Engineer: The target is prophage Lp1 protein 65 from Carnobacterium, possibly just one domain of it. The site spans a helix, strands and loops, with small hydrophobic side chains scattered among acids and amides. How does a helical minibinder of 67 residues cover the greasy spots without stranding the polar groups beside them?

Target sequence: MDTVEANEALAQKKAESESKEKERIANEKLEAERKIAEEQKALEEKRIADEQARIAQEQEQQQAQTAAEVETGQGLIKGSESGIYHTPGSTYYDRTTNVVQWFNTIEEAVAAGYRAPKR

Starting binder: SRRALKFTIRYLKFLNRIRAFLINMLRYLKRSGGDPRMIRMVRRMIQDTRADIRRAGRMLAALRAAQ

Backbone model:
Amino acid sequence: MDTVEANEALAQKKAESESKEKERIANEKLEAERKIAEEQKALEEKRIADEQARIAQEQEQQQAQTAAEVETGQGLIKGSESGIYHTPGSTYYDRTTNVVQWFNTIEEAVAAGYRAPKR
Amino acid sequence: SRRALKFTIRYLKFLNRIRAFLINMLRYLKRSGGDPRMIRMVRRMIQDTRADIRRAGRMLAALRAAQ
């Protein structure tokens, strides 16, 4: 094999190797892009499902609060015009008729700015 | 101010009467097999009224703290 034929054979083999490398890189890029698209789709589907679950839980909580209020009423603790709360069975409870707010717990009444009756 | 405090108290008393009326209406509608659209509407009005009560209650608490 003379020197000219050897150089041509080497150049052809180099060209084939470079073409195979470019094809492999292109295939790897295409596969990576497909995996990224699949992952993005899965994340979006999870986001939608999580939001729907959050909305459903909020609706269930609202329905439960309304049902509890229908069953038990507005609470039994009276908040008077003078800013004093009265619990059922306390000295002035039955006499307190100008009720501004009703509470389920003393904590709610205190948070709303009501104080206990004086001793 | 004293005027703002009195107004807020009257407003809360009004809202609590509205809530009580709406709760009784919902009880009637559910007991009588009332129109589902009406039931949904009344339930929403109760939720809106509760939100208004919470807002006005915070205002009352702030006005009392400033006294």

Analyst: The starting binder has no reliably modelled position on the target, so that is an open problem. Every structure here, and every gain, loss or tie in binding, is a computational estimate rather than a measurement.

Engineer: What does Ala61→Gln do, in the binder's second helix?

Analyst: Predicted binding is about the same. Glutamine adds length and a polar amide, but neither version finds a convincing pose, so there are no contacts to compare. The starting design remains the current lead.

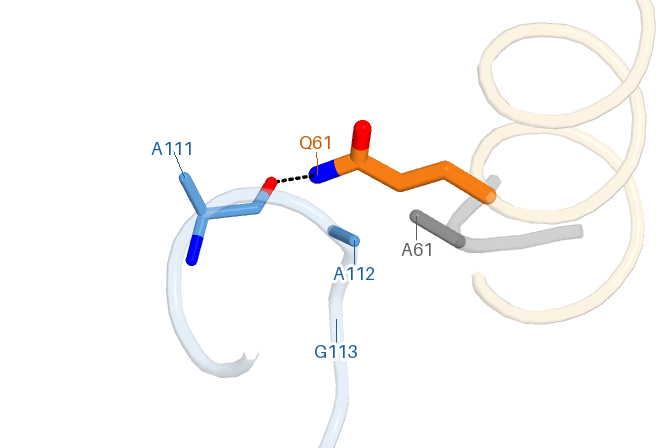
Ala61→Gln near target Ala111, Ala112 and Gly113, with the old side chain gray, the new one orange and target residues blue. Throughout, dashed lines are the polar contacts of just the one model drawn; the text goes by what most predictions agree on, which may be fewer bonds.

Engineer: And Ile23→Tyr/Arg50→His, one edit in each helix?

Analyst: This candidate is predicted to bind far more tightly and becomes the current lead. A defined pose appears, in which binder Tyr23 lies against target Val70 and Gly73 and hydrogen-bonds to the Val70 backbone. Binder His50 only grazes target Glu69 and Val70. Tyrosine offers both a flat packing surface and a hydroxyl, which plausibly suits this spot, though the two edits arrive together and share the credit.

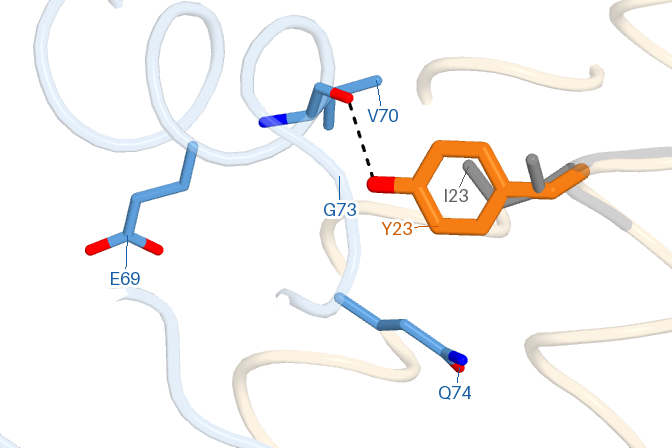
Ile23→Tyr beside target Glu69, Val70, Gly73 and Gln74, with the old binder laid onto the new pose.

Engineer: What happens with Tyr23→Ile, keeping His50?

Analyst: It is predicted to bind more weakly, so Tyr23 stays. Isoleucine still touches target Val70 but gives up Gly73 and cannot make the backbone hydrogen bond. Binder Leu26 gains contact with target Glu71, while binder Arg54 loses its salt bridge to target Glu69. This isolates a contribution from tyrosine. A pose survives, unlike in the starting design, which suggests that the change at position 50 helps too.

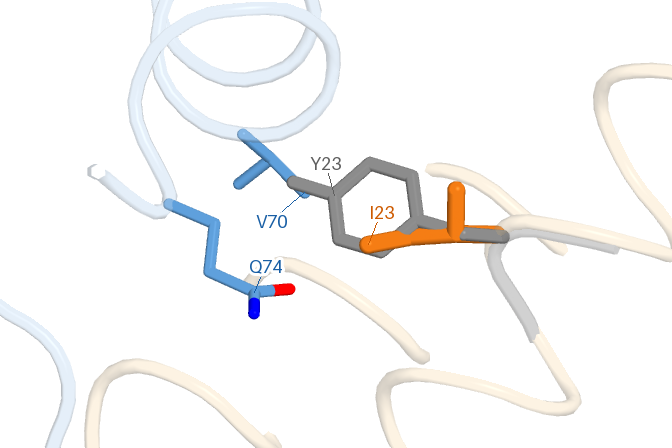
Tyr23→Ile beside target Val70 and Gln74, with the old binder laid onto the new pose.

Engineer: How does Leu12→Phe/Arg19→Gln/Leu60→Lys fare?

Analyst: The prediction is much weaker binding, with no dependable pose, and the edits are dropped. In the current lead, binder Leu12 nestles against target Val100 and Gln101, Arg19 rests on target Gln74, and Leu60 skims target Val100, Gln101 and Tyr114. A rigid ring might crowd the strand, glutamine might fall short, or lysine might put charge in an awkward place. This candidate cannot separate those possibilities.

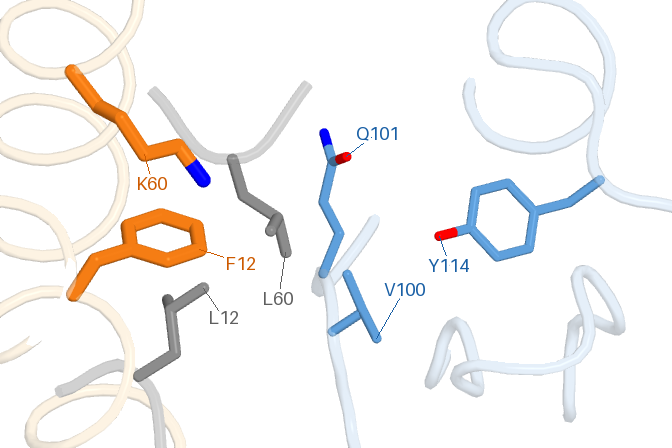
Leu12→Phe and Leu60→Lys near target Val100, Gln101 and Tyr114.

Engineer: What about Gln47→Val, in the second helix?

Analyst: The valine version is predicted to bind more tightly and takes over as the current lead. Glutamine lies against target Thr66 and Val70, whereas valine meets Thr66 and Glu69. Binder Arg40 and Arg43 pick up packing on target Gln63 and Ala67, respectively, although Arg43 loses its salt bridge to target Glu71 and binder Tyr23 leaves target Gly73. A compact nonpolar side chain may let the binder's helix sit more snugly along the target's.

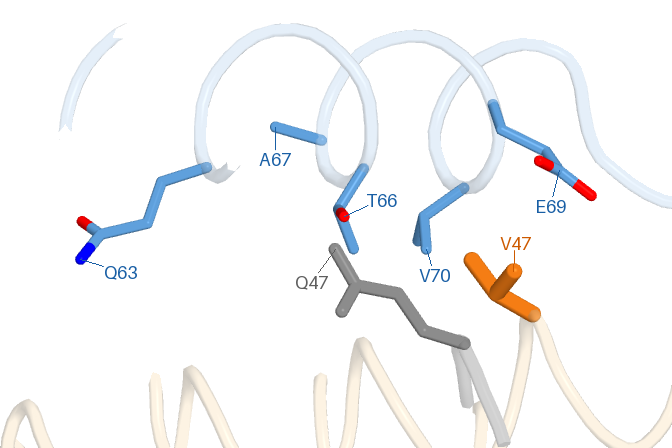
Gln47→Val facing target Gln63, Thr66, Ala67, Glu69 and Val70.

Engineer: From there, what comes of Tyr23→Ile/Val47→Arg?

Analyst: Much weaker binding is predicted, and the current lead stands. The pose shifts, binder Ile23 hardly reaches target Val70, and Arg47 finds no lasting partner where valine meets target Thr66 and Glu69. Binder Arg43 regains its salt bridge to target Glu71, but Arg54 loses the one to Glu69. Having an acid nearby evidently does not guarantee an arginine a partner.

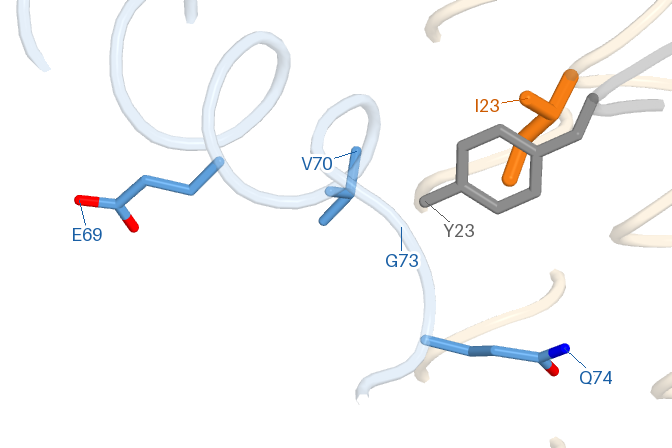
Tyr23→Ile beside target Glu69, Val70, Gly73 and Gln74.

Engineer: And Ile9→Val/Lys13→Met/Tyr23→Arg, all in the first helix?

Analyst: That set is predicted to bind far more weakly and is not kept. Binder Val9 still touches target Glu81 and adds Val100. Met13 packs against target Glu81, Asn98 and Val100, but lacks lysine's salt bridge to Glu81 and hydrogen bond to Asn98. Arg23 keeps the hydrogen bond to the target's Val70 backbone without the ring's packing. The pose moves, and binder Arg40 and Arg43 lose packing on the target helix. The extra nonpolar contact apparently cannot cover these combined losses.

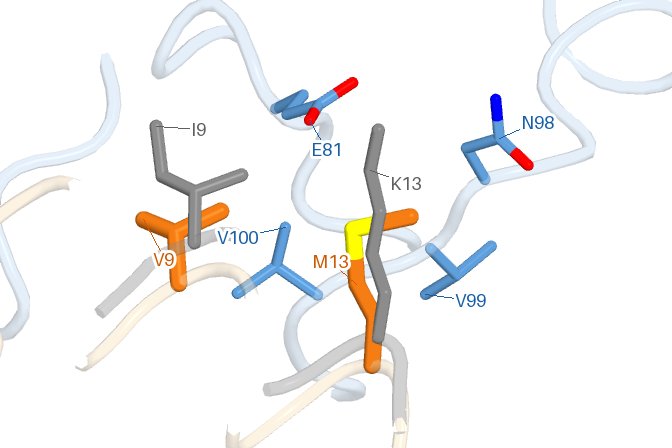
Lys13→Met and Ile9→Val near target Glu81, Asn98, Val99 and Val100.

Engineer: Where does Arg10→Lys/Tyr23→Ile/Met41→Ile land?

Analyst: It is predicted to bind more weakly than the current lead, which stays. Binder positions 10 and 41 have no persistent target contact before or after, so suspicion falls on position 23. Isoleucine there trades the hydrogen bond and packing at target Val70 for contact with Glu71. Binder Arg27 gains a salt bridge to that acid, but Arg40, Arg43 and Val47 each lose some packing on the target helix.

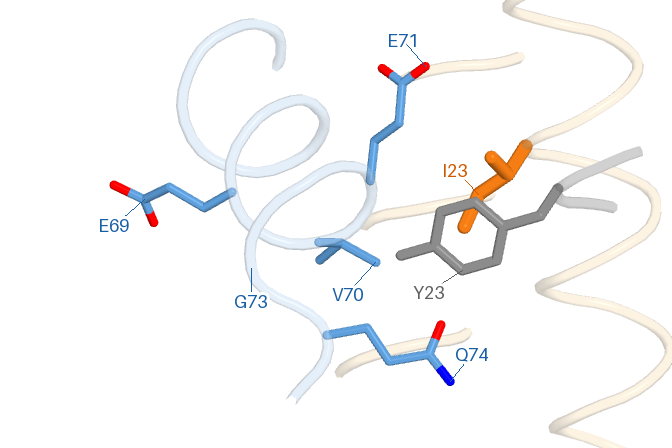
Tyr23→Ile among target Glu69, Val70, Glu71, Gly73 and Gln74.

Engineer: What is the outlook for Leu12→Val/Tyr23→Ile/Arg40→Lys?

Analyst: Predicted binding is far weaker, no trustworthy pose remains, and nothing carries forward. The edits disturb separate patches: binder Leu12 on target Val100 and Gln101, Tyr23 on Val70, and Arg40 on Gln63. Valine is shorter than leucine and less comfortable in a helix, which could compound the loss of tyrosine, but the lysine may contribute as well.

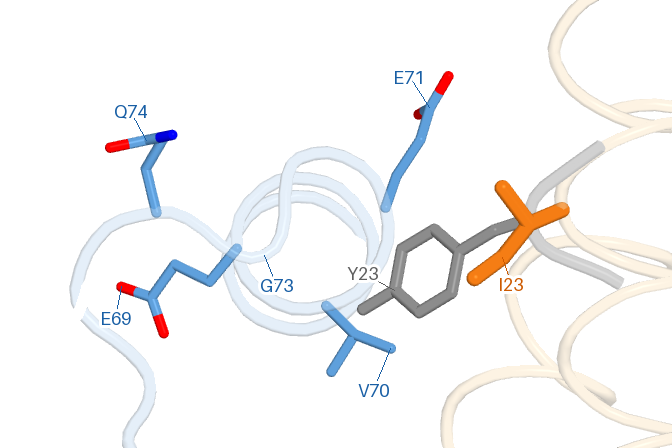
Tyr23→Ile near target Glu69, Val70, Glu71, Gly73 and Gln74.

Engineer: How about Leu12→Lys/Ala61→Ile/Arg64→Tyr?

Analyst: This candidate is predicted to bind much more weakly and is set aside without a settled pose. In the current lead, binder Arg64 hydrogen-bonds to the backbones of target Ser80 and Glu81, and both bonds to and packs against target Tyr114. Tyrosine's lone hydroxyl is unlikely to replace that network. Lys12 also brings charge to the spot facing target Val100, and Ile61 adds bulk where alanine just brushes target Ala112. Any of these could be costly.

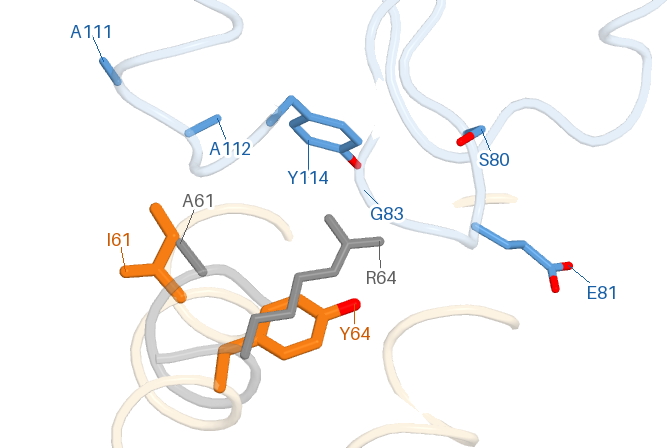
Arg64→Tyr and Ala61→Ile near target Ser80, Glu81, Gly83, Ala111, Ala112 and Tyr114, with the candidate laid onto the earlier design's pose.

Engineer: What does Leu12→Ala/Arg40→Lys/Arg43→Ile give?

Analyst: Far weaker binding is expected, again without a credible pose, so the current lead holds. Alanine removes most of the side chain that covers target Val100 and Gln101. The binder's two arginines, which lie along target Gln63, Ala67 and Val70, are replaced as well. Lost packing at both ends of the site is a reasonable explanation, though no single edit can be blamed.

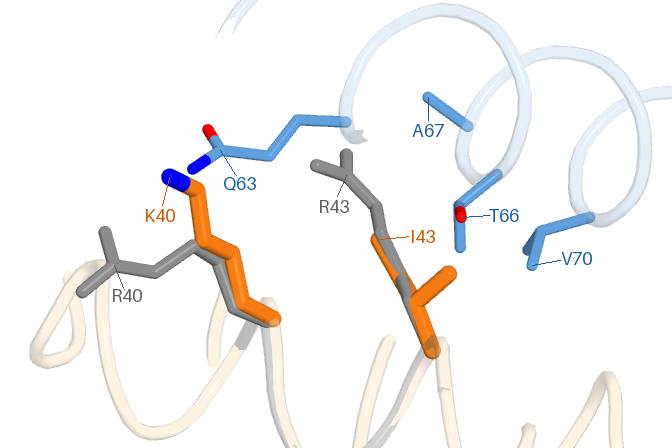
Arg43→Ile and Arg40→Lys near target Gln63, Thr66, Ala67 and Val70, with the candidate laid onto the earlier design's pose.

Engineer: And Tyr23→Ile alone, now that Val47 is present?

Analyst: It is predicted to bind more weakly, and tyrosine is retained. The pose shifts and binder Ile23 meets target Glu71, with the Val70 hydrogen bond gone. Binder Arg19 gains contact with target Val70 and Arg27 pairs with Glu71, while Arg40, Arg43 and Val47 lose packing. This mirrors the candidate that also carries Lys10 and Ile41, so those edits probably matter little. The steeper fall when Arg47 accompanies Ile23 suggests that arginine carries its own cost.

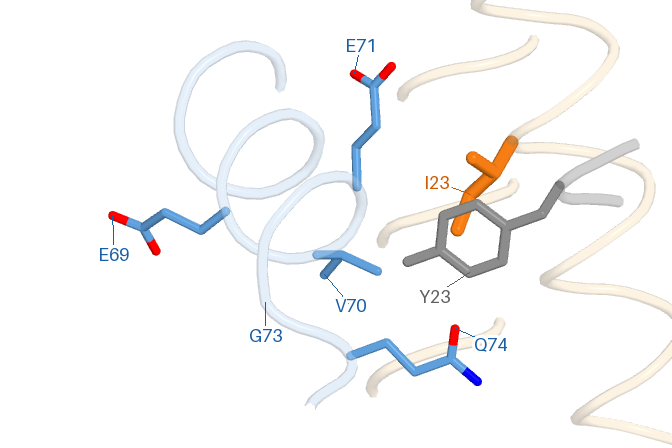
Tyr23→Ile with target Glu69, Val70, Glu71, Gly73 and Gln74.

Engineer: What follows from Ile46→Ala/Arg64→Met, both in the second helix?

Analyst: The pair is predicted to bind far more weakly, leaves no clear pose, and is discarded. Alanine shortens binder Ile46, which rests on target Val70. Methionine has much of arginine's reach but cannot donate its hydrogen bonds to target Ser80, Glu81 and Tyr114. Both replacements of Arg64 accompany large predicted losses, which points to its importance, although neither comes alone.

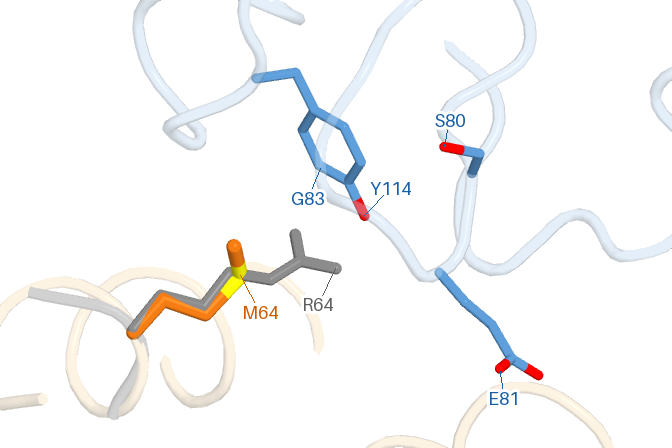
Arg64→Met near target Ser80, Glu81, Gly83 and Tyr114, with the candidate laid onto the earlier design's pose.

Engineer: How does Arg40→Trp/Arg43→Tyr/His50→Asn compare?

Analyst: This one is predicted to bind more tightly, and all three edits enter the current lead. Binder Trp40 keeps the contact with target Gln63 and adds Thr66. Tyr43 also reaches Thr66 while still covering target Ala67 and Val70. Asn50 hydrogen-bonds to target Glu69, which histidine only skims, along with Gly73. Broad rings plausibly suit this stretch of mostly small side chains, and an amide suits the acid, but the gain belongs to the set.

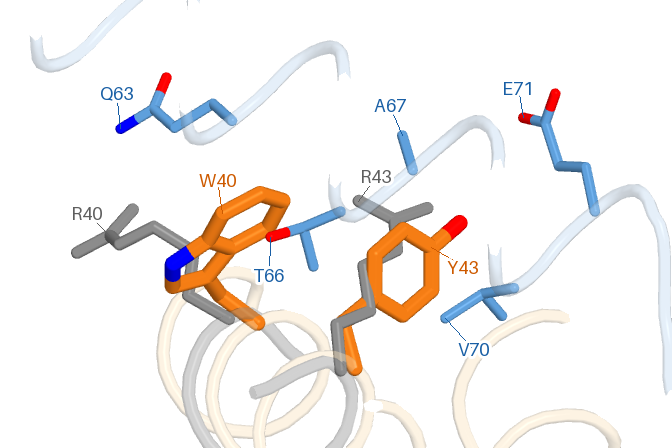
Arg43→Tyr and Arg40→Trp along target Gln63, Thr66, Ala67, Val70 and Glu71.

Engineer: What does Tyr43→Lys do to that design?

Analyst: Predicted binding is essentially unchanged, and the current lead keeps Tyr43. Lysine holds on to target Val70 but gives up Thr66 and Ala67, while binder Trp40 gains contact with target Gln62. A ring at position 43 therefore looks dispensable, and the preceding gain may owe more to Trp40, Asn50 or both.

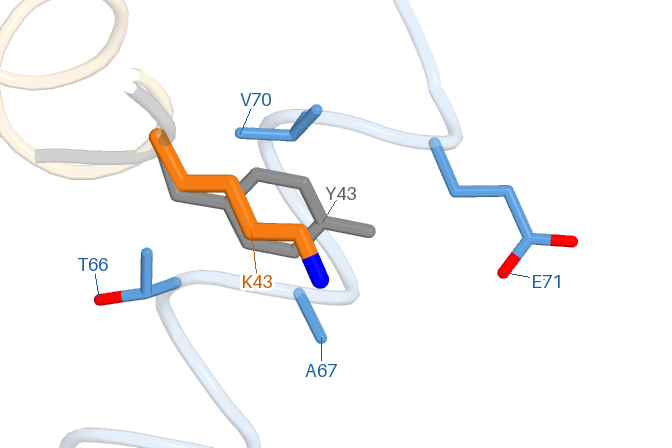
Tyr43→Lys beside target Thr66, Ala67, Val70 and Glu71.

Engineer: And Leu12→Pro, in the first helix?

Analyst: With proline, the binder is predicted to bind much more weakly and has no reliable pose, so leucine stays. Proline removes the side chain that reaches target Val100 and Gln101, and it lacks the backbone NH that a helix needs. Although the edit is isolated, it cannot distinguish lost packing from a distorted helix.

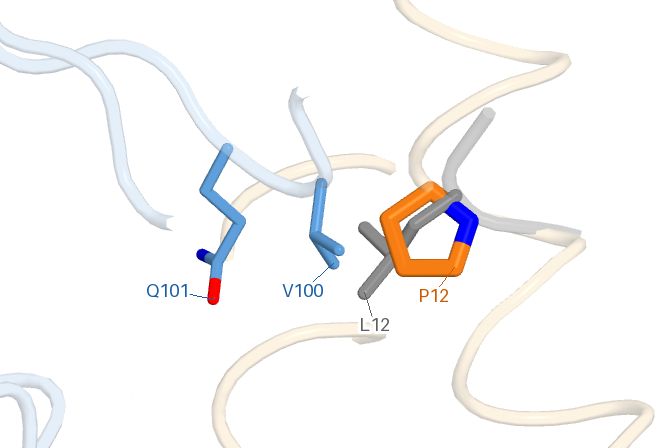
Leu12→Pro near target Val100 and Gln101, with the candidate laid onto the earlier design's pose.

Engineer: What about Asn16→Trp/Val47→Ser/Ile53→Leu?

Analyst: The prediction is far weaker binding with no well-defined pose, and the current lead is unchanged. Binder Asn16 hydrogen-bonds to the backbones of target Val99 and Val100, an arrangement that a bulky indole is unlikely to reproduce. Serine offers less nonpolar surface than valine to target Thr66 and Glu69. Binder Ile53 has only glancing contact with target Gln101, making it a less obvious suspect, but the effects cannot be separated.

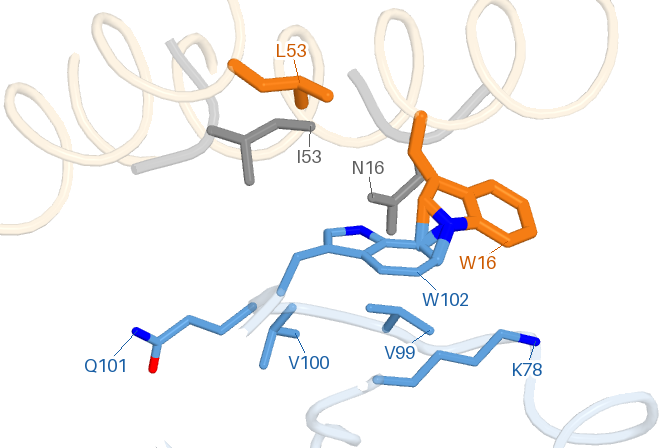
Asn16→Trp and Ile53→Leu near target Lys78, Val99, Val100, Gln101 and Trp102.

Engineer: Which design comes out best overall?

Analyst: The one carrying Ile23→Tyr/Arg40→Trp/Arg43→Tyr/Gln47→Val/Arg50→Asn. It is predicted to bind far more tightly than the starting design, with a confidently modelled interface.

Final binder: SRRALKFTIRYLKFLNRIRAFLYNMLRYLKRSGGDPRMIWMVYRMIVDTNADIRRAGRMLAALRAAQ

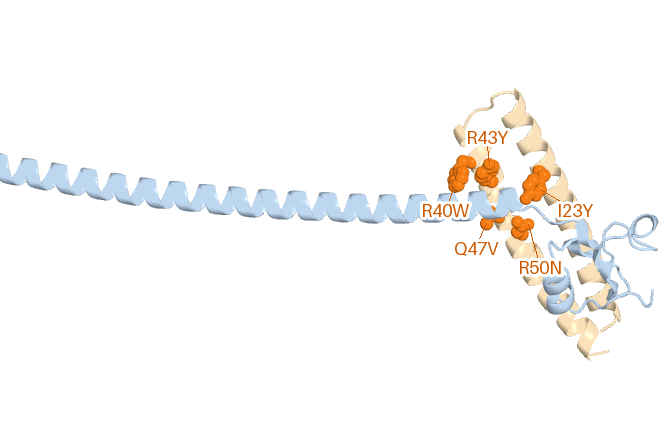
The whole final complex, with the target pale blue, the binder pale orange and side chains that differ from the start as orange spheres.

Engineer: So what does this target want from a binder?

Analyst: Along the target helix, the predictions favor nonpolar packing with well-placed hydrogen bonds. The clearest preferences are binder Tyr23, which both covers target Val70 and bonds to its backbone, and a compact Val47 against target Thr66 and Glu69. Binder Trp40 and Asn50 are favored as part of a set, while position 43 accepts tyrosine or lysine. Around them, binder Ile46 packs on target Val70, Arg44 bonds to Thr66, Arg54 pairs with Glu69, and Arg19 engages Gln74.

On the strands and loops, the predictions favor keeping binder Leu12 against target Val100 and Gln101, Ile9 and a positive Lys13 at Glu81, Asn16's small amide at the Val99 and Val100 backbone, and Arg64's hydrogen bonds to Ser80, Glu81 and Tyr114. That evidence is less direct, since it comes mostly from combined edits. The predictions argue against isoleucine at binder position 23, proline at 12 and probably arginine at 47, and more tentatively against other replacements of Leu12 or stripping the hydrogen-bonding groups from Lys13, Asn16 and Arg64.